# Antibody Fv design against a Planctomycetia response regulator

The target is a response regulator from Planctomycetia, and the sequence used here may represent one domain of the protein.

Target sequence: MGNEAIMHYGQTIGRPLEILLVEDSLLDAHTAIAALRDGEINHRLTLVRDGEEALNFLHRVGCFSRAPRPDIILLDLHLPKRDGLSVLKEVKADFSLNEIPVVVLSASDNDADQSACDDLAVESFIRKPVNFDKFVAVIRQLKQRYFLADIVLPT

The site centres on the target's Asp94–Glu99 loop, which includes Phe95, and the preceding helix, which carries Glu90, Lys92 and Ala93. Beside them lie His59, Arg60 and the loop around Arg69.

The binder is an Fv with a heavy chain (HC) and a light chain (LC), each numbered sequentially rather than by an antibody scheme. Binder residues are marked HC or LC, and all others belong to the target.

Starting design: VH: QVQLPESGPRLVKPSETLSLTCSVSGESNSKTFQYWTWIRQHPGKGLEWIGNITQRGYTIYSPSLKTRLTISIDTSKNQFYLRLNSATAADTAVYYCARLSFKRNPRTREITVDWVWGQGTTVTVSS VL: DIVMTQSPLSLPVTPGEPASISCRSSQSVIYTYGYSYLDWYLQKPGQSPQLLIYLVSNRASGVPDRFSGSGSGTYFTLKISRVEAEDVGVYYCMQIHGGRMTFGQGTKVEIK

Predicted starting complex, target first:
Amino acid sequence: MGNEAIMHYGQTIGRPLEILLVEDSLLDAHTAIAALRDGEINHRLTLVRDGEEALNFLHRVGCFSRAPRPDIILLDLHLPKRDGLSVLKEVKADFSLNEIPVVVLSASDNDADQSACDDLAVESFIRKPVNFDKFVAVIRQLKQRYFLADIVLPT
Amino acid sequence: QVQLPESGPRLVKPSETLSLTCSVSGESNSKTFQYWTWIRQHPGKGLEWIGNITQRGYTIYSPSLKTRLTISIDTSKNQFYLRLNSATAADTAVYYCARLSFKRNPRTREITVDWVWGQGTTVTVSS
Amino acid sequence: DIVMTQSPLSLPVTPGEPASISCRSSQSVIYTYGYSYLDWYLQKPGQSPQLLIYLVSNRASGVPDRFSGSGSGTYFTLKISRVEAEDVGVYYCMQIHGGRMTFGQGTKVEIK
Repeated sequence: MGNEAIMHYGQTIGRPLEILLVEDSLLDAHTAIAALRDGEINHRLTLVRDGEEALNFLHRVGCFSRAPRPDIILLDLHLPKRDGLSVLKEVKADFSLNEIPVVVLSASDNDADQSACDDLAVESFIRKPVNFDKFVAVIRQLKQRYFLADIVLPT
Repeated sequence: QVQLPESGPRLVKPSETLSLTCSVSGESNSKTFQYWTWIRQHPGKGLEWIGNITQRGYTIYSPSLKTRLTISIDTSKNQFYLRLNSATAADTAVYYCARLSFKRNPRTREITVDWVWGQGTTVTVSS
Repeated sequence: DIVMTQSPLSLPVTPGEPASISCRSSQSVIYTYGYSYLDWYLQKPGQSPQLLIYLVSNRASGVPDRFSGSGSGTYFTLKISRVEAEDVGVYYCMQIHGGRMTFGQGTKVEIK
């Protein structure tokens, strides 16, 4: 990046948004990564591909001992090892993680998954494929309730 | 003043379910993050955490008890519950309920912590 | 899982003298903004546990200033500058990590 001072022509330069993407499908993950890369949001993204890795990242266990705290978690519920609903429950039950907004990535209109997430007060869903407009809309909603005020979104 | 009396049978037969209720009185602040917590203490031993539940029903259980353990909440009654299936003599202990509150100043991010403990209730598992 | 190890497990004291109890975690318990969720509790004989120190070094309301906590990373200490007779009981450290709580084994403080 070396040139963030390049002044983005009237835009305010903010700190990067720390994104944890939890997704086992490489196709869906690469789609999300590309959509965010092509967008105009300063971010850093970490991909983990199963629920056990997600929890290790969030708890800074093992090779994740220096992992950054995410500002937002994008979570697919259908994961190997530890399913996404289990990850969601652990995040919401942990004082240190509860304040991190979780956005569920849905491949379909699964009413059972929607109902489980409503019971757990999930902030929102993004129906896959992830695109930039969907992501920004969710982040705008979340900025009003979380310590995300220094994140600069496109106008 | 917040009080957390524990109630339930003091004698449980082996293989049956140990069930306790904690009644919470006093102000509940839904904007303050809280763990509603069960802790036990075996005779002559130290404190052992059993599990937590939040006001919204999220639970985290001790790994050693997880397969037998259910913690639930009834917010309309300000009560939360412990169920421990397949009780054995090793489950004989004083059981405490407790509430841990975290208050975070949204501007400074300073955290203060407060605990309220029940008086404890002795449960004996014996035939 | 995090293991909390206290030392010593038994601490006979003479009133008026200082006392020190250590607690070591099997891994760091650092959370948001670098705080460690490490508490100290006293269980006086026949009573429920009571909070003495939270977040390593903060005294809970009503706790005398002869109690102090310190430490970082994986090693933490509770100090009593001058032990009084009312300070007898079992002291526990406790940490919270991943929504899970872990108590140390306890340190029994009693008068010689």

All structures and binding outcomes here are computational predictions, with none measured experimentally. Each variant is made from, and compared with, the working design: the best one up to that point.

## Around Ala93 and Asp94

HC Ile60Val + HC Pro106Asn leaves predicted binding about unchanged, and the working design stays. HC Ile60 in CDR-H2 packs against Ala93, which the shorter valine only grazes. HC position 106 in CDR-H3 has no steady target contact as either proline or asparagine. The salt bridge from LC Arg100 to Glu90 also disappears, without an evident net cost.

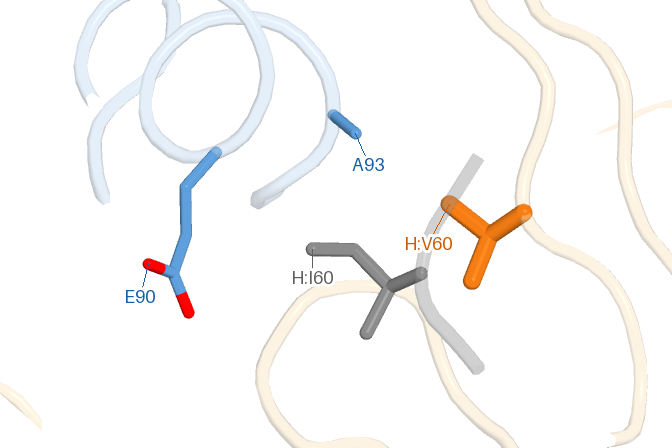
HC Ile60Val with target Glu90 and Ala93, showing the old side chain in gray, the new one in orange and target residues in blue. Only one of the repeated predictions is pictured each time, with dashes for its possible hydrogen bonds; a bond that most other predictions lack is treated as absent in the text.

LC Gly99Ala makes predicted binding much stronger and becomes the working design. The glycine in CDR-L3 only brushes Ala93 and Asp94, whereas alanine packs against Asp94. The added methyl group probably fills a small gap, and it may also steady the loop, since alanine allows fewer backbone conformations.

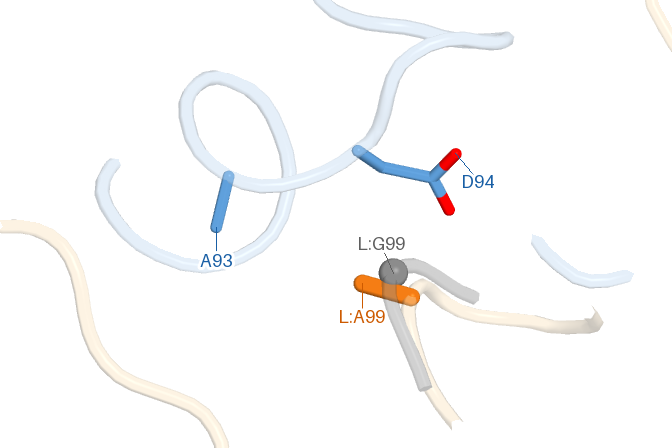
LC Gly99Ala with target Ala93 and Asp94.

## Phe95 and the neighboring loop surface

HC Phe102Arg is strongly disfavored by the calculation and is dropped. The original CDR-H3 phenylalanine packs on Phe95. Arginine keeps that contact, hydrogen-bonds to Asn98 and the Phe95 backbone, and forms a salt bridge with Glu99. However, the binder shifts: although it gains some packing elsewhere, HC Thr54 leaves Ala93, HC Ile111 leaves Phe95, and LC His97 loses its hydrogen bond to the His59 backbone. The new polar bonds apparently cannot repay that disruption and the cost of placing a charge against an aromatic ring.

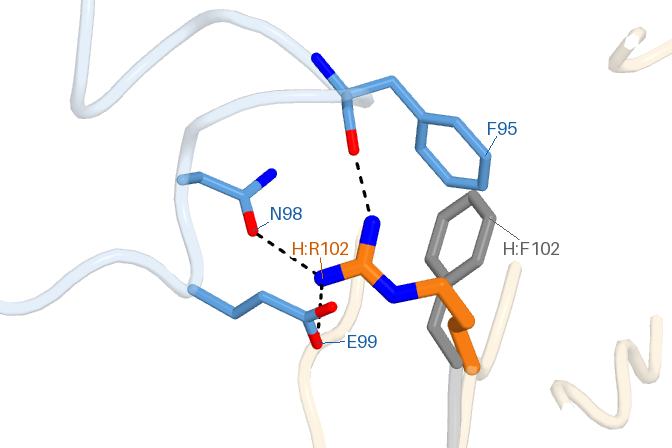
HC Phe102Arg with target Phe95, Asn98 and Glu99, the old binder laid onto the new pose.

HC Tyr35Trp + LC Tyr33Leu is predicted to bind worse and is not kept. HC Tyr35 in CDR-H1 packs on Phe95 and hydrogen-bonds to the backbone of Ala93 and Phe95. Tryptophan packs on both residues but makes neither bond. In CDR-L1, LC Leu33 lies against His59, whereas the tyrosine had skimmed Glu99. The binder adopts a different pose. Losing the HC Tyr35 hydroxyl is a plausible cause, though either mutation could contribute.

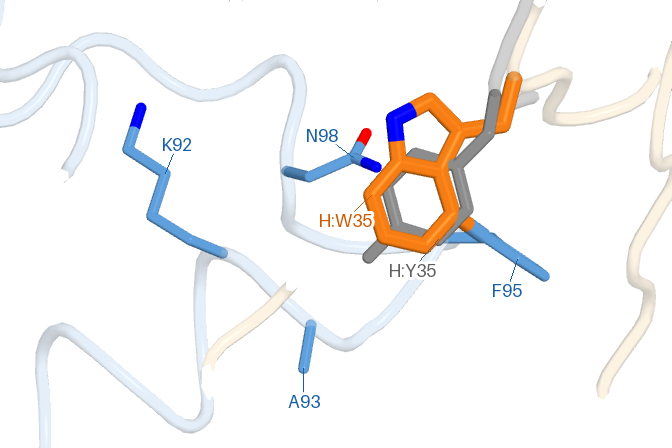
HC Tyr35Trp with target Lys92, Ala93, Phe95 and Asn98, the old binder laid onto the new pose.

HC Ile60Val + HC Phe102Leu is expected to reduce affinity, so the working design stands. Leucine takes over the packing on Phe95, but valine has no steady contact with Ala93, and HC Tyr58 comes away from Lys92. Thinner CDR-H2 packing may explain the decline, although the earlier variant containing HC Ile60Val showed no net loss.

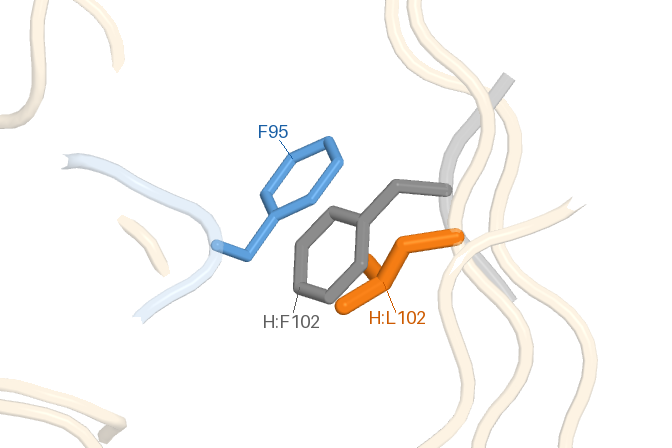
HC Phe102Leu with target Phe95.

HC Phe102Leu + LC Thr32Ile is expected to enhance affinity, and both mutations are carried forward. HC Leu102 again packs on Phe95. In CDR-L1, isoleucine keeps the threonine's contacts with Arg69 and Ser96 and also reaches Leu97, a suitable partner for a nonpolar side chain. LC Tyr31 gains packing on His59 and LC Tyr37 a hydrogen bond to Ser96, while HC Tyr35 loses its bond to the Ala93 backbone. HC Phe102Leu has now appeared in both a weaker and a stronger predicted binder, which points toward LC Ile32 as the helpful change without isolating it.

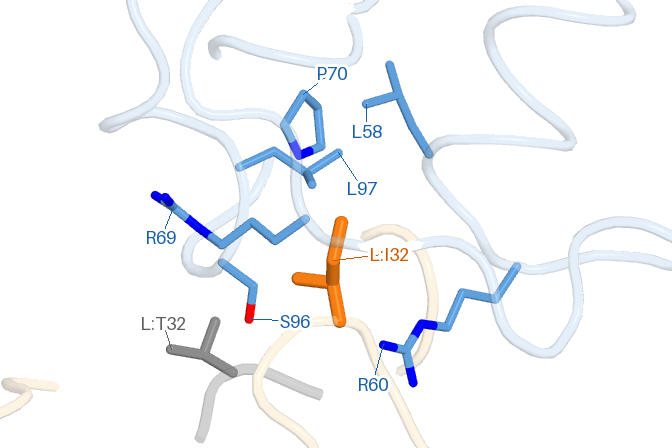
LC Thr32Ile with target Leu58, Arg60, Arg69, Pro70, Ser96 and Leu97, the old binder laid onto the new pose.

## CDR-H1 and CDR-H2 at the end of the helix

HC Phe33Pro + HC Ile60Leu is expected to be a much weaker binder and is discarded. In the working design, HC Phe33 spreads across Asp94, Phe95 and Asn98, and HC Ile60 rests on Ala93. The variant cannot be placed reliably, so its contacts are unknown. Proline removes a broad aromatic surface and constrains the backbone, making it the likelier culprit, but leucine's different branching could also matter.

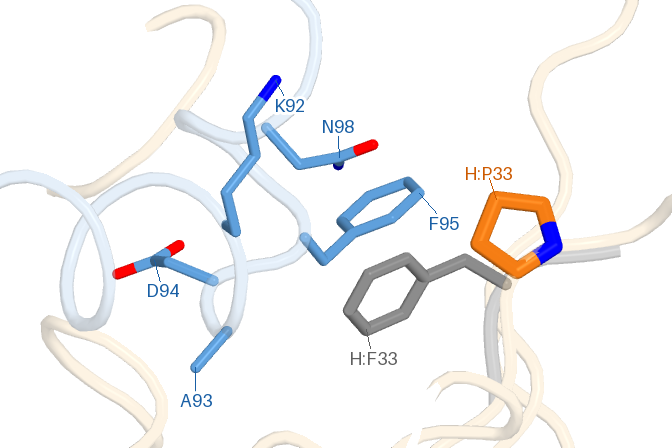
HC Phe33Pro with target Lys92, Ala93, Asp94, Phe95 and Asn98, the variant laid onto the earlier design's pose.

With HC Thr54Lys, predicted binding is far weaker, and the threonine stays. This small CDR-H2 residue packs on Ala93, while the lysine variant yields no dependable model of the complex. A long, positive side chain may be hard to fit against Ala93, particularly with the target's Lys92 next door.

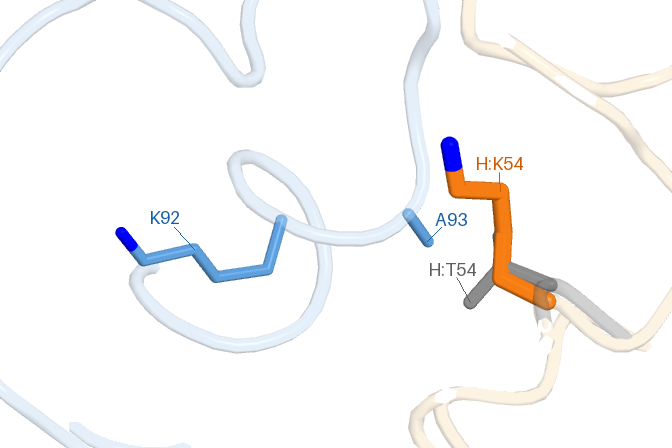
HC Thr54Lys with target Lys92 and Ala93, the variant laid onto the earlier design's pose.

HC Tyr35Phe + HC Lys103Leu is predicted to bind much worse and is set aside. HC Tyr35 packs on Phe95 and bonds to its backbone, whereas HC Lys103 in CDR-H3 makes only glancing contact with it. The variant's binding position is uncertain. Phenylalanine keeps the ring but lacks the hydroxyl, again suggesting that the hydrogen bond matters, although the second mutation prevents a firm assignment.

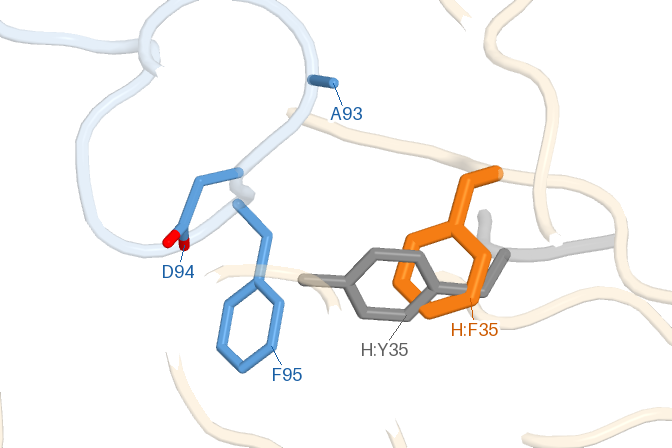
HC Tyr35Phe with target Ala93, Asp94 and Phe95.

HC Phe33Tyr + LC Ile30Leu is heavily disfavored by the calculation and is not adopted. HC Tyr33 preserves the packing on Asp94, Phe95 and Asn98 and adds hydrogen bonds to the backbone of Lys92, Ala93 and Asp94. HC Tyr35 regains its bond to Ala93. The losses look modest: HC Thr54 leaves Ala93, and LC position 30 in CDR-L1 gives up a faint contact with Arg60. These contacts do not explain so large a decline.

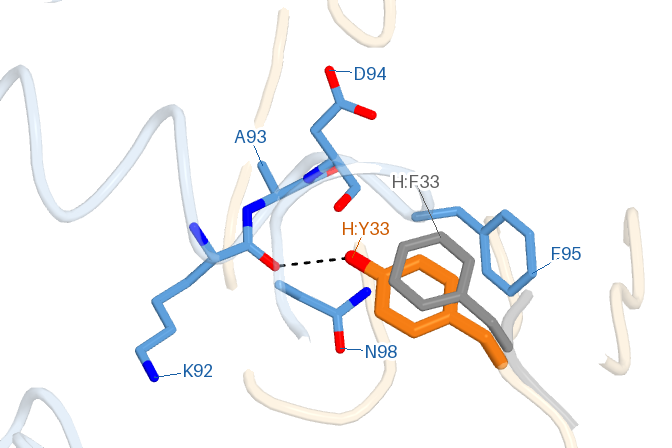
HC Phe33Tyr with target Lys92, Ala93, Asp94, Phe95 and Asn98.

## Glu90, His59 and the central loop

LC Arg100Tyr weakens predicted binding, so the arginine is retained. Its salt bridge from CDR-L3 to Glu90 is lost, and tyrosine finds no steady partner. The backbone hydrogen bond from LC Ala99 to Asp94 goes too. HC Tyr35 bonds to the Ala93 backbone and LC Ile32 packs on Arg60, but these gains seem insufficient. The result suggests that a positive charge suits this spot.

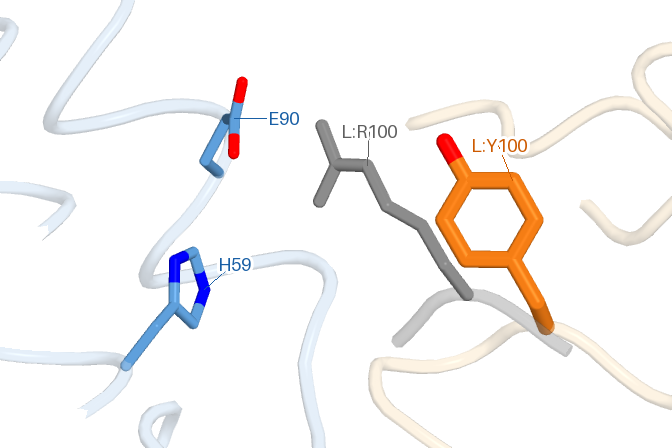
LC Arg100Tyr with target His59 and Glu90.

HC Tyr35Leu is expected to reduce affinity sharply and is rejected. Leucine can neither make the tyrosine's hydrogen bond to the Phe95 backbone nor offer a flat ring for packing, and no reliable pose emerges. As a single mutation, it shows that the prediction depends on this tyrosine, though it does not separate ring from hydroxyl.

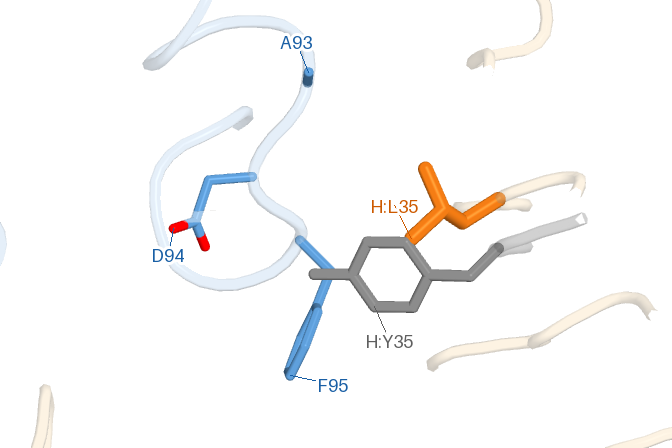
HC Tyr35Leu with target Ala93, Asp94 and Phe95.

HC Tyr35Leu + LC Tyr31Phe is also expected to be a far weaker binder and goes no further. In the working design, LC Tyr31 in CDR-L1 packs on His59, Asp94 and Ser96, with a hydrogen bond to Asp94 and a backbone bond to Arg60. The variant again has no trustworthy placement. Because HC Tyr35Leu does this alone, little can be learned about LC Phe31.

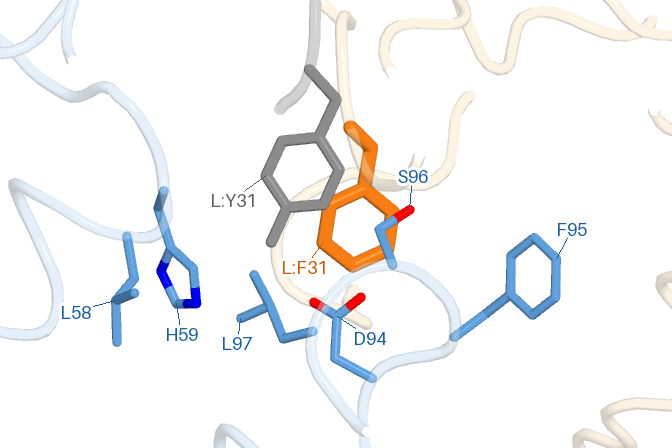
LC Tyr31Phe with target Leu58, His59, Asp94, Phe95, Ser96 and Leu97, the variant laid onto the earlier design's pose.

LC Gly98Leu + LC Arg100Tyr is predicted to bind far worse, leaving the working design unchanged. The CDR-L3 glycine lightly touches His59, Glu90 and Asp94. Leucine packs on His59, while LC Tyr100 again forfeits the Glu90 salt bridge. HC Tyr35 gains contact with Ala93 but stops packing on Phe95, LC Tyr31 leaves His59, and LC Ile32 leaves Leu97. The decline exceeds that of LC Arg100Tyr alone, suggesting that leucine is bulky enough to displace its neighbors.

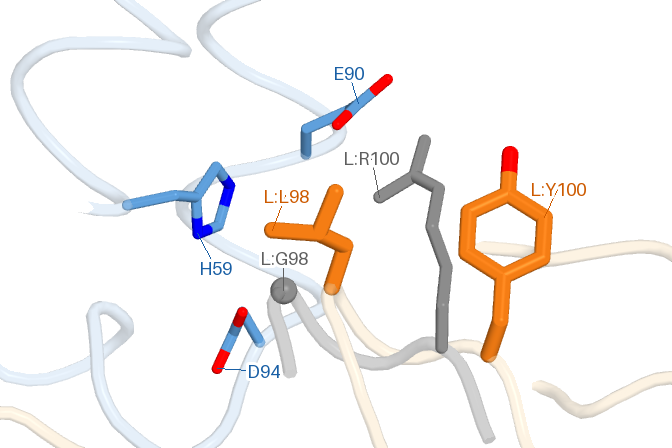
LC Gly98Leu + LC Arg100Tyr with target His59, Glu90 and Asp94.

LC Tyr31Asp + LC Gly98Ala is favored by the calculation and becomes the working design. LC Asp31 gives up the tyrosine's contacts with His59, Arg60 and Asp94, but packs on and hydrogen-bonds to Ser96. LC Ala98 now packs on His59, and LC Ile32 takes over the backbone bond to Arg60. In CDR-H3, HC Arg104 gains packing on Phe95 and HC Pro106 on Phe147. LC Tyr33 and LC Tyr37 lose contacts with Ser96, and LC Ala99 loses its backbone bond to Asp94. The smaller residue at LC 31 may make room for the new methyl group, but neither mutation is tested alone.

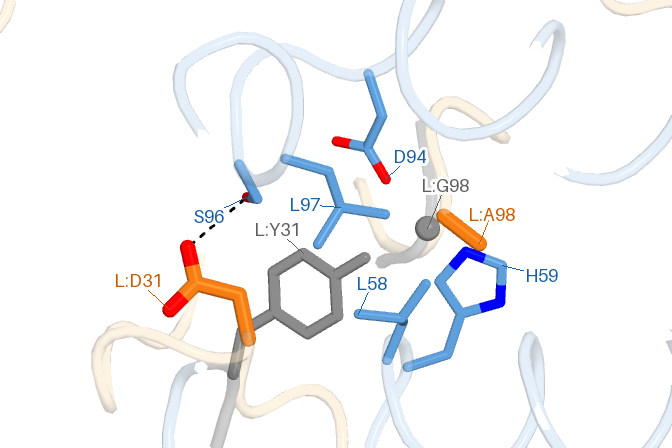
LC Tyr31Asp + LC Gly98Ala with target Leu58, His59, Asp94, Ser96 and Leu97.

## The whole interface

The best design combines HC Phe102Leu + LC Tyr31Asp + LC Thr32Ile + LC Gly98Ala + LC Gly99Ala. It is predicted to bind much better than the starting design, and its interface is modelled with confidence.

Final design: VH: QVQLPESGPRLVKPSETLSLTCSVSGESNSKTFQYWTWIRQHPGKGLEWIGNITQRGYTIYSPSLKTRLTISIDTSKNQFYLRLNSATAADTAVYYCARLSLKRNPRTREITVDWVWGQGTTVTVSS VL: DIVMTQSPLSLPVTPGEPASISCRSSQSVIDIYGYSYLDWYLQKPGQSPQLLIYLVSNRASGVPDRFSGSGSGTYFTLKISRVEAEDVGVYYCMQIHAARMTFGQGTKVEIK

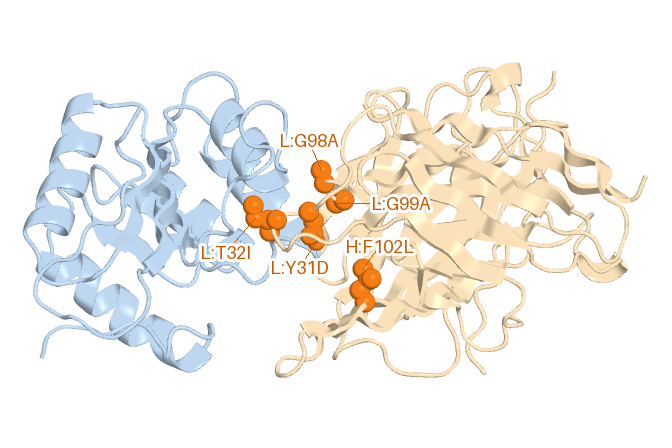
The whole final complex, with the target in pale blue, the binder in pale orange and side chains that differ from the start as orange spheres.

The predictions favor enclosing Phe95 with aromatic and aliphatic groups, here from HC Phe33, Tyr35, Leu102 and Ile111 and LC Tyr37. HC position 35 prefers tyrosine, probably because it both packs and bonds to the target backbone. HC Thr54, Tyr58 and Ile60 cover Ala93.

On the light chain, the calculations favor small side chains in CDR-L3: LC Ala99 against Asp94, the clearest single gain, and, less certainly, LC Ala98 against His59. The best design also has nonpolar LC Ile32 between Leu58, Pro70 and Leu97, and polar LC Asp31 at Ser96. Positive charges meet the flanking glutamates, LC Arg100 at Glu90 and HC Arg104 at Glu99, although only the former is tested by mutation.

The predictions argue against replacing HC Tyr35 or LC Arg100, putting long positive side chains at HC 54 or HC 102, and probably adding much bulk at LC 98. Extra hydrogen bonds alone are a poor guide, since variants that gain them while losing established packing can be predicted to bind much worse.